Target, a DUF7674 domain-containing protein from Pseudoalteromonas: METFSKATTHAFALGYVEQAQRYLSFMAEKLVNTEAKVIEYIDVYYVETLFWGASSHTIAVGWPLMPGSLQKLYINFHGKAPQN

Starting design, a 94-residue minibinder: MSKSAAEIIRELVDAALKNDNSDVISMIAEFIDILIFNNNIDDDDEADEIKELLEEFLRYLEKKKDDDDEDDKEIIELVIISIEIAKDYLKFIQ

Predicted structure:
């Protein structure tokens, strides 16, 4: 799962914005009406590593395009929005 | 000789099924994730074959979850979640 998180970040870095948004939409859909264990898994193994090592440009492009559910998980885990 | 993603995943699933160690099974599942999420699986027949392999793996994992200690059970539950998401991803990209 962390590999999919890196692939999402790399898609933003490469300018494949629509592809990255499809990845985020897939993961956000997995959060809907699901078990707490699945939410925690996605939080720890997908959301935690999003934008890790990303440039300021990649973050500026990608963060505003994240579904709100994933943004909330990110901020709850890290305490703040991604920064570089 | 090069192997297809499905051939490699067949070998990984076979290795996991032979191994009764939850930590090794977790490492094997991570390699399966790498192959699925980082490769462009653009052949529908190959994607269908991989989904069938993941279903076989899930049946084994559910049985192992019921048989294992509480600590190992938790690890296997995380692996089940990972493999189910990967299977759903293959449906998504078709």
């Amino acid at each position: 799962m962390e590999t999919f998180s890196k692939a999402t970040t790399h898609a933003f870095a490469l300018g494949y914005v629509e592809q990255a948004q499809r990845y985020l939409s897939f993961m956000a859909e997995k959060l809907v009406n699901t078990e707490a264990k699945v939410i925690e898994y996605i939080d720890v193994y997908y959301v935690e590593t999003l934008f890790w090592g990303a440039s300021s440009h990649t973050i500026a492009v990608g963060w505003p395009l994240m579904p709100g559910s994933l943004q909330k998980l990110y901020i709850n885990f890290h305490g703040k929005a991604p920064q570089n | 000789m090069s192997k297809s993603a499905a051939e490699i995943i067949r070998e990984l699933v076979d290795a996991a099924l032979k191994n009764d160690n939850s930590d090794v099974i977790s490492m094997i599942a991570e390699f399966i994730d790498i192959l699925i999420f980082n490769n462009n699986i653009d052949d529908d027949d190959e994607a269908d074959e991989i989904k069938e392999l993941l279903e076989e793996f899930l049946r084994y994992l559910e049985k192992k979850k019921d048989d294992d200690d509480e600590d190992d059970k938790e690890i296997i539950e995380l692996v089940i979640i990972s493999i189910e998401i990967a299977k759903d991803y293959l449906k998504f990209i078709q």

The site on the target is mostly helical. It combines Met1, Thr3 and Phe4 at the start of the chain with the aromatic residues Tyr23, Phe26 and Tyr41, and includes the basic side chains of Arg22, Lys30 and Lys37. The binder meets it with helices 2 and 4. All structures and binding outcomes here are computed predictions, and none has been measured. Each mutant is made from the baseline, the best design so far, and compared with it. Edits are always to the binder.

## Mutant 1

Asn38→Phe changes a helix 2 residue that grazes target Thr3 and Ala7, while Phe92→Leu replaces a helix 4 ring resting on target Arg22 and Phe26. The mutant ranks lower. Its placement is too uncertain to read contacts from, and either edit could be responsible.

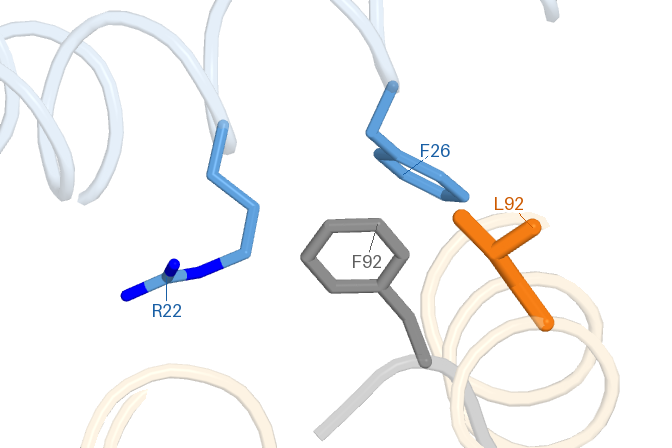
Phe92→Leu beside target Arg22 and Phe26, with the old side chain gray, the new one orange and target residues blue. In every panel, a dashed line is a polar contact in that particular model; some don't hold up in repeat predictions, and the text doesn't count them.

## Mutant 2

Tyr89→Thr, in helix 4, replaces a ring lying against target Phe4, Tyr23 and Phe26. This mutant is expected to be a much weaker binder. No reliable binding mode emerges, but threonine is probably too short and polar to cover that aromatic patch.

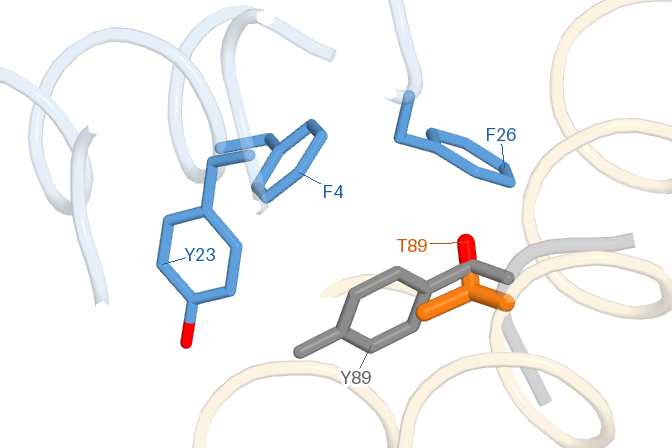
Tyr89→Thr with target Phe4, Tyr23 and Phe26.

## Mutant 3

Ile34→Val trims a helix 2 contact with target Thr3, and Glu77→Asp shortens a helix 4 acid paired with target Lys37. The ranking is about the same. Valine still reaches Thr3 and aspartate keeps the salt bridge, so the extra length seems dispensable.

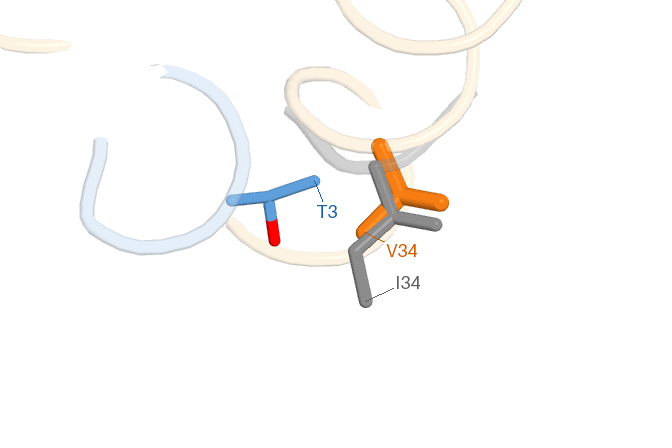
Ile34→Val next to target Thr3.

## Mutant 4

Ser82→Leu removes a helix 4 hydroxyl that hydrogen-bonds to target Tyr41. The mutant is expected to be a stronger binder and becomes the baseline. Leucine packs against target Met1, while binder Ile34 loses touch with target Thr3. Nonpolar packing appears to be worth more here than the hydrogen bond.

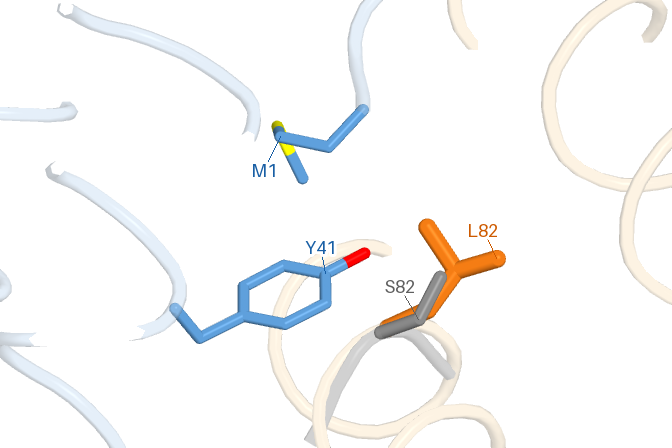
Ser82→Leu with target Met1 and Tyr41.

## Mutant 5

Phe37→Val removes a helix 2 ring from target Met1, Thr3 and Phe4. It comes with Phe92→Leu, at the contact with target Arg22 and Phe26. The pair ranks far lower, with no dependable docking. Shrinking both rings may leave too little nonpolar surface to hold the binder in place.

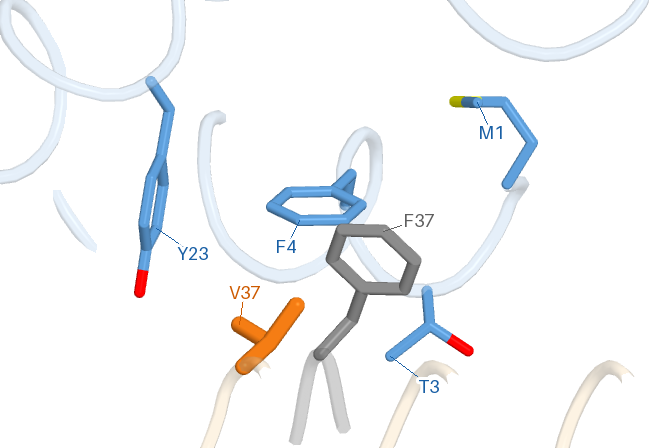
Phe37→Val with target Met1, Thr3, Phe4 and Tyr23.

## Mutant 6

Asp33→Glu lengthens a helix 2 acid that hydrogen-bonds to target Thr3 and the Met1 backbone. Phe37→Arg puts a charge where the ring touches target Met1, Thr3 and Phe4. A much weaker binder is expected, and its position is unresolved. Arginine plausibly suits this greasy patch poorly, though the glutamate may contribute too.

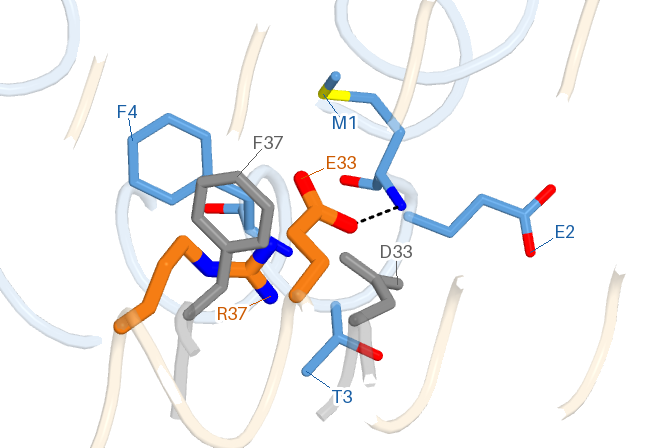
Phe37→Arg and Asp33→Glu near target Met1, Thr3 and Phe4.

## Mutant 7

Asn38→Thr alters a contact with target Thr3, and Ile81→Tyr enlarges a helix 4 residue set against target Lys37 and Tyr41. The mutant ranks far below the baseline. The model cannot place it with confidence, so crowding by the tyrosine is only a guess.

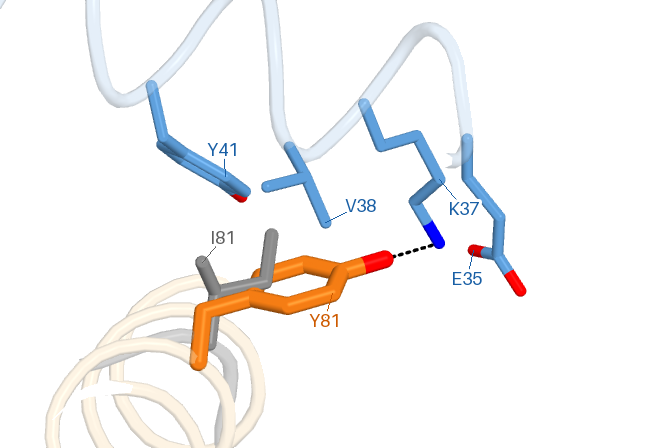
Ile81→Tyr with target Lys37, Val38 and Tyr41.

## Mutant 8

Ser4→Thr changes a loop residue with no lasting target contact. Ile85→Leu reshapes a helix 4 side chain that touches target Met1, Phe26 and Tyr41. The mutant ranks higher, and both edits carry forward. Leu85 lies against target Lys30 and Tyr41, and binder Asp88 gains packing with that lysine. A better fit from leucine's different branching is the likelier cause, but neither edit is tested alone.

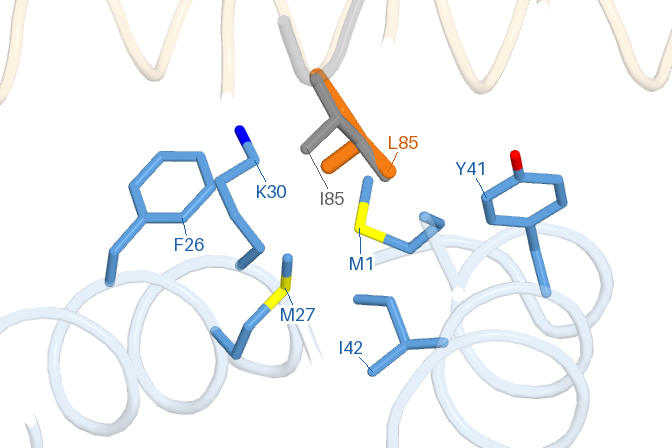
Ile85→Leu among target Met1, Phe26, Lys30 and Tyr41.

## Mutant 9

Asn38→Tyr brings a ring to the contact with target Thr3, while Ile81→Val shortens the residue touching target Lys37, Val38 and Tyr41. The result is expected to be a far weaker binder, with no trustworthy pose. Position 81 may need isoleucine's size, but both of its substitutions come with an Asn38 edit.

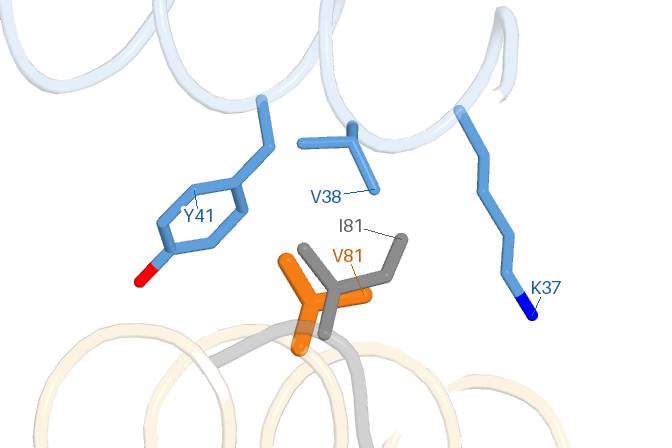
Ile81→Val with target Lys37, Val38 and Tyr41.

## Mutant 10

Asp33→Glu changes the hydrogen-bond partner of the target's Met1 backbone, and Phe37→Gln replaces the ring on target Met1 and Phe4. This combination ranks much lower. Its geometry is uncertain, but the outcome resembles mutant 6 and fits a need for a nonpolar residue at 37, a short acid at 33, or both.

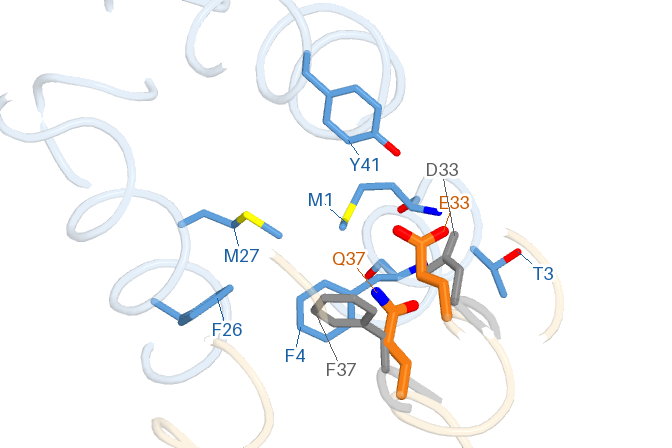
Phe37→Gln and Asp33→Glu, laid onto the earlier design's pose, near target Met1, Thr3 and Phe4.

## Mutant 11

Asn38→Phe enlarges the residue beside target Thr3, and Phe92→Tyr adds a hydroxyl to the ring on target Arg22 and Phe26. The mutant falls far lower in the ranking. Phe38 touches target Thr3 and Ala7, and Tyr92 sits on target Ser25, Phe26 and Glu29. Binder Asp33 and Phe37 both lose target Met1, although Leu82 and Leu85 pick it up. Bulk at 38 may disturb the seating of helix 2.

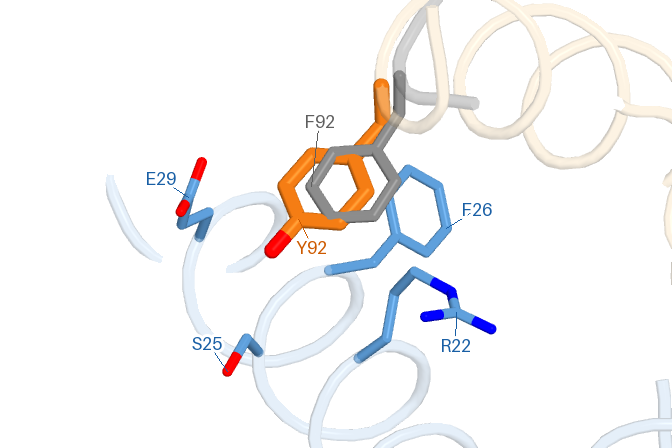
Phe92→Tyr with target Arg22, Ser25, Phe26 and Glu29.

## Mutant 12

Asp33→Ile removes the acid bonded to the target's Met1 backbone, and Asn38→Tyr replaces the amide against target Thr3. This mutant is expected to be a much weaker binder. Ile33 finds no steady partner, and Tyr38 touches target Ala7 instead. Despite some new packing elsewhere, binder Phe37 loses target Met1 and binder Glu77 loses its salt bridge to target Lys37. The missing polar contacts probably account for part of the drop.

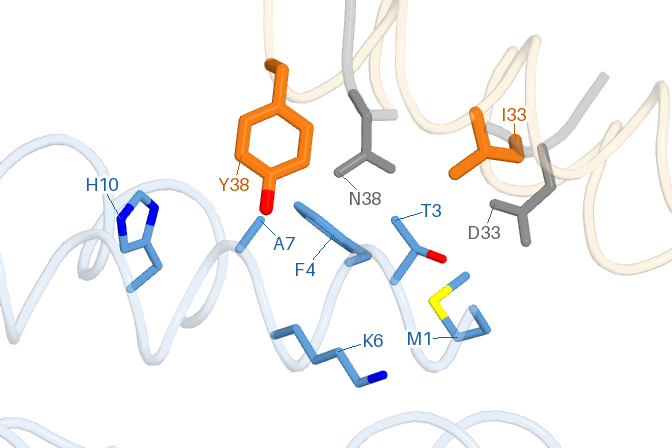
Asn38→Tyr and Asp33→Ile near target Met1, Thr3, Phe4 and Ala7.

## Mutant 13

Phe37→Leu swaps the ring on target Met1 and Phe4 for a smaller aliphatic group, and Phe92→Tyr modifies the ring on target Arg22 and Phe26. The mutant ranks far higher and becomes the baseline.

The binder shifts on the target. Leu37 packs against target Phe4 and Tyr23, with a backbone hydrogen bond to the latter, and Tyr92 covers target Ser25, Phe26 and Glu29. Binder Glu30 takes over the hydrogen bond to the target's Met1 backbone, while binder Asp33 bonds to target Thr3. Leucine may allow this seating by staying nonpolar in less space, and tyrosine's hydroxyl may suit its polar surroundings. Neither edit is isolated, but mutant 11 shows that Tyr92 does not guarantee a gain.

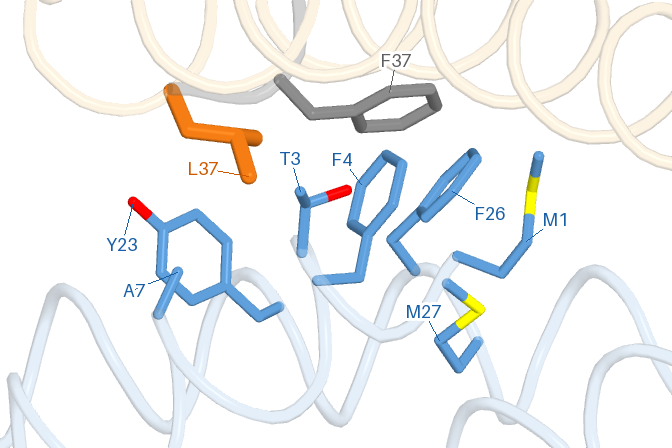
Phe37→Leu with target Met1, Phe4, Tyr23 and Phe26.

## Mutant 14

Leu78→Pro replaces a helix 4 residue touching target Met1, Tyr41 and Tyr45, and Leu82→Gly strips the side chain from target Met1 and Phe4. A far weaker binder is expected. Neither new residue holds a contact, the pose moves, and helix 2 loses contacts with target Thr3. Proline and glycine both tend to destabilize helices, which likely compounds the lost packing.

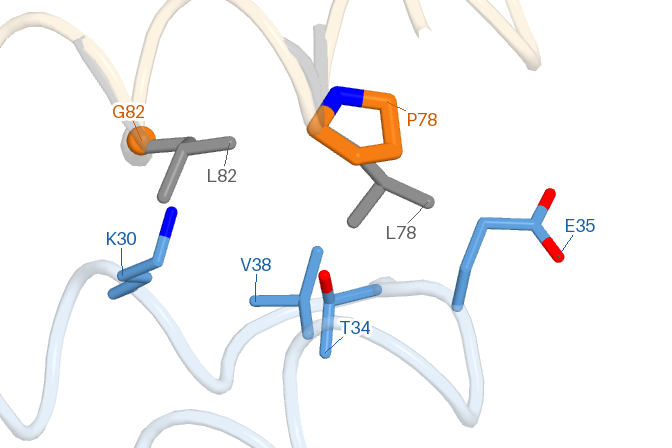
Leu78→Pro and Leu82→Gly, with the old binder laid onto the new pose, near target Lys30, Thr34, Glu35 and Val38.

## Mutant 15

Glu30→Trp replaces the helix 2 acid that bonds to the target's Met1 backbone and touches Thr3. Leu82→Phe enlarges the contact with target Met1 and Phe4. The mutant ranks much lower. Trp30 hydrogen-bonds to target Thr3, and Phe82 touches target Met1 and Thr3 but not Phe4. Binder Asp33 and Ile34 lose their contacts, suggesting that the added bulk disrupts the fit around the start of the target chain.

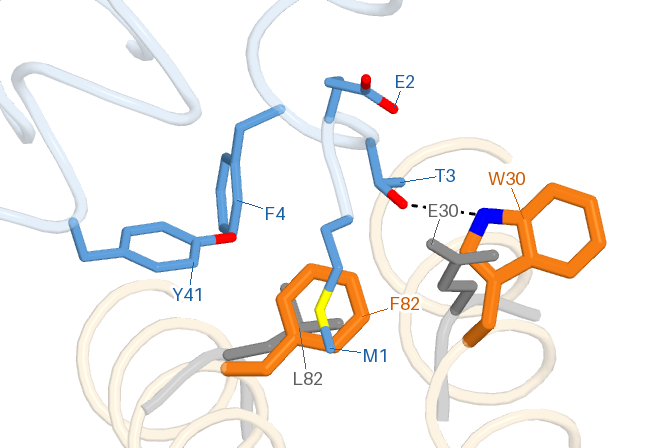
Leu82→Phe and Glu30→Trp around target Met1, Thr3 and Phe4.

## Mutant 16

Asp33→Glu, now alone, extends the acid that hydrogen-bonds to target Thr3 and rests on Phe4. It is expected to be a weaker binder. Glutamate touches both residues but drops the hydrogen bond, and binder Leu82 and Leu85 lose target Phe4. With the charge unchanged, side-chain length is the likely issue.

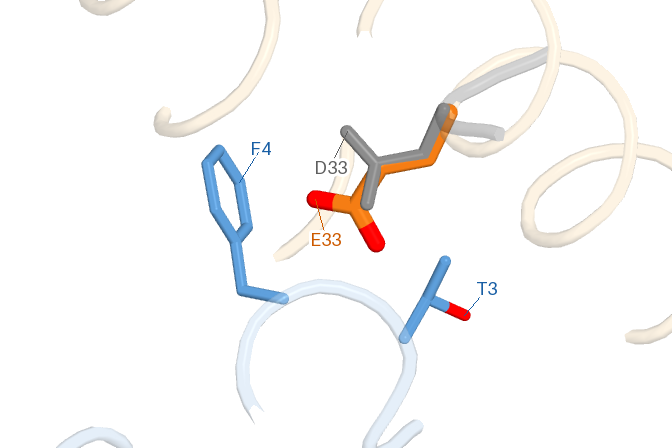
Asp33→Glu with target Thr3 and Phe4.

## Mutant 17

Ile34→Val by itself shortens the side chain against target Thr3. The mutant ranks about level with the baseline, which is retained. Valine keeps the contact, as in mutant 3, so the extra methyl group seems to add little.

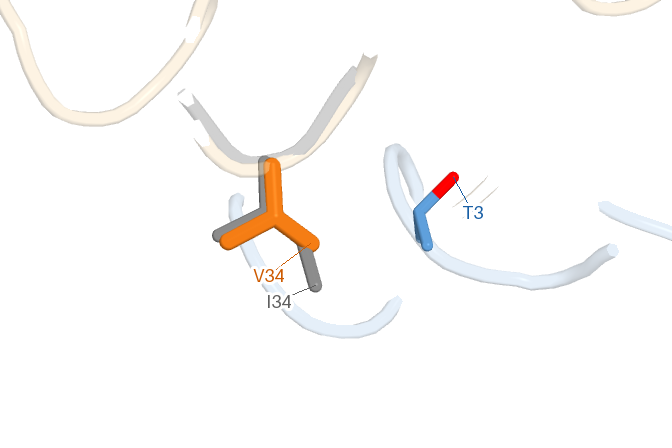
Ile34→Val against target Thr3.

## The final design

The best design overall is mutant 13, carrying Ser4→Thr, Phe37→Leu, Ser82→Leu, Ile85→Leu and Phe92→Tyr. It ranks far above the start, and its interface is predicted with confidence.

Final sequence: MSKTAAEIIRELVDAALKNDNSDVISMIAEFIDILILNNNIDDDDEADEIKELLEEFLRYLEKKKDDDDEDDKEIIELVIILIELAKDYLKYIQ

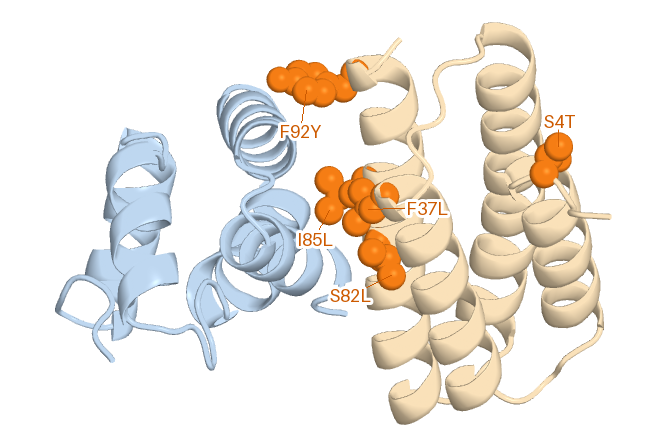
The whole final complex, with the target pale blue, the binder pale orange and side chains that differ from the start as orange spheres.

## What the target wants

The predictions favor a nonpolar core of medium-sized aliphatic side chains. Binder Leu37 meets target Phe4 and Tyr23, while binder Leu78, Ile81, Leu82 and Leu85 together cover target Met1, Phe4, Phe26 and Tyr41. Aromatic residues complete the surface: binder Tyr89 spans target Phe4, Tyr23 and Phe26 and hydrogen-bonds to Arg22, and binder Tyr92 lies over target Ser25, Phe26 and Glu29.

Around this core, the predictions favor well-placed acids. Binder Glu30 bonds to the target's Met1 backbone, Asp33 to target Thr3, and Asp88 pairs with target Lys30. Binder position 34 accepts isoleucine or valine.

The clearest things to avoid, each tested alone, are shrinking Tyr89 to threonine and lengthening Asp33. Paired edits also argue, less directly, against polar residues or valine at 37, leucine at 92, rings at 30, 38 or 82, resizing Ile81, and proline or glycine in helix 4.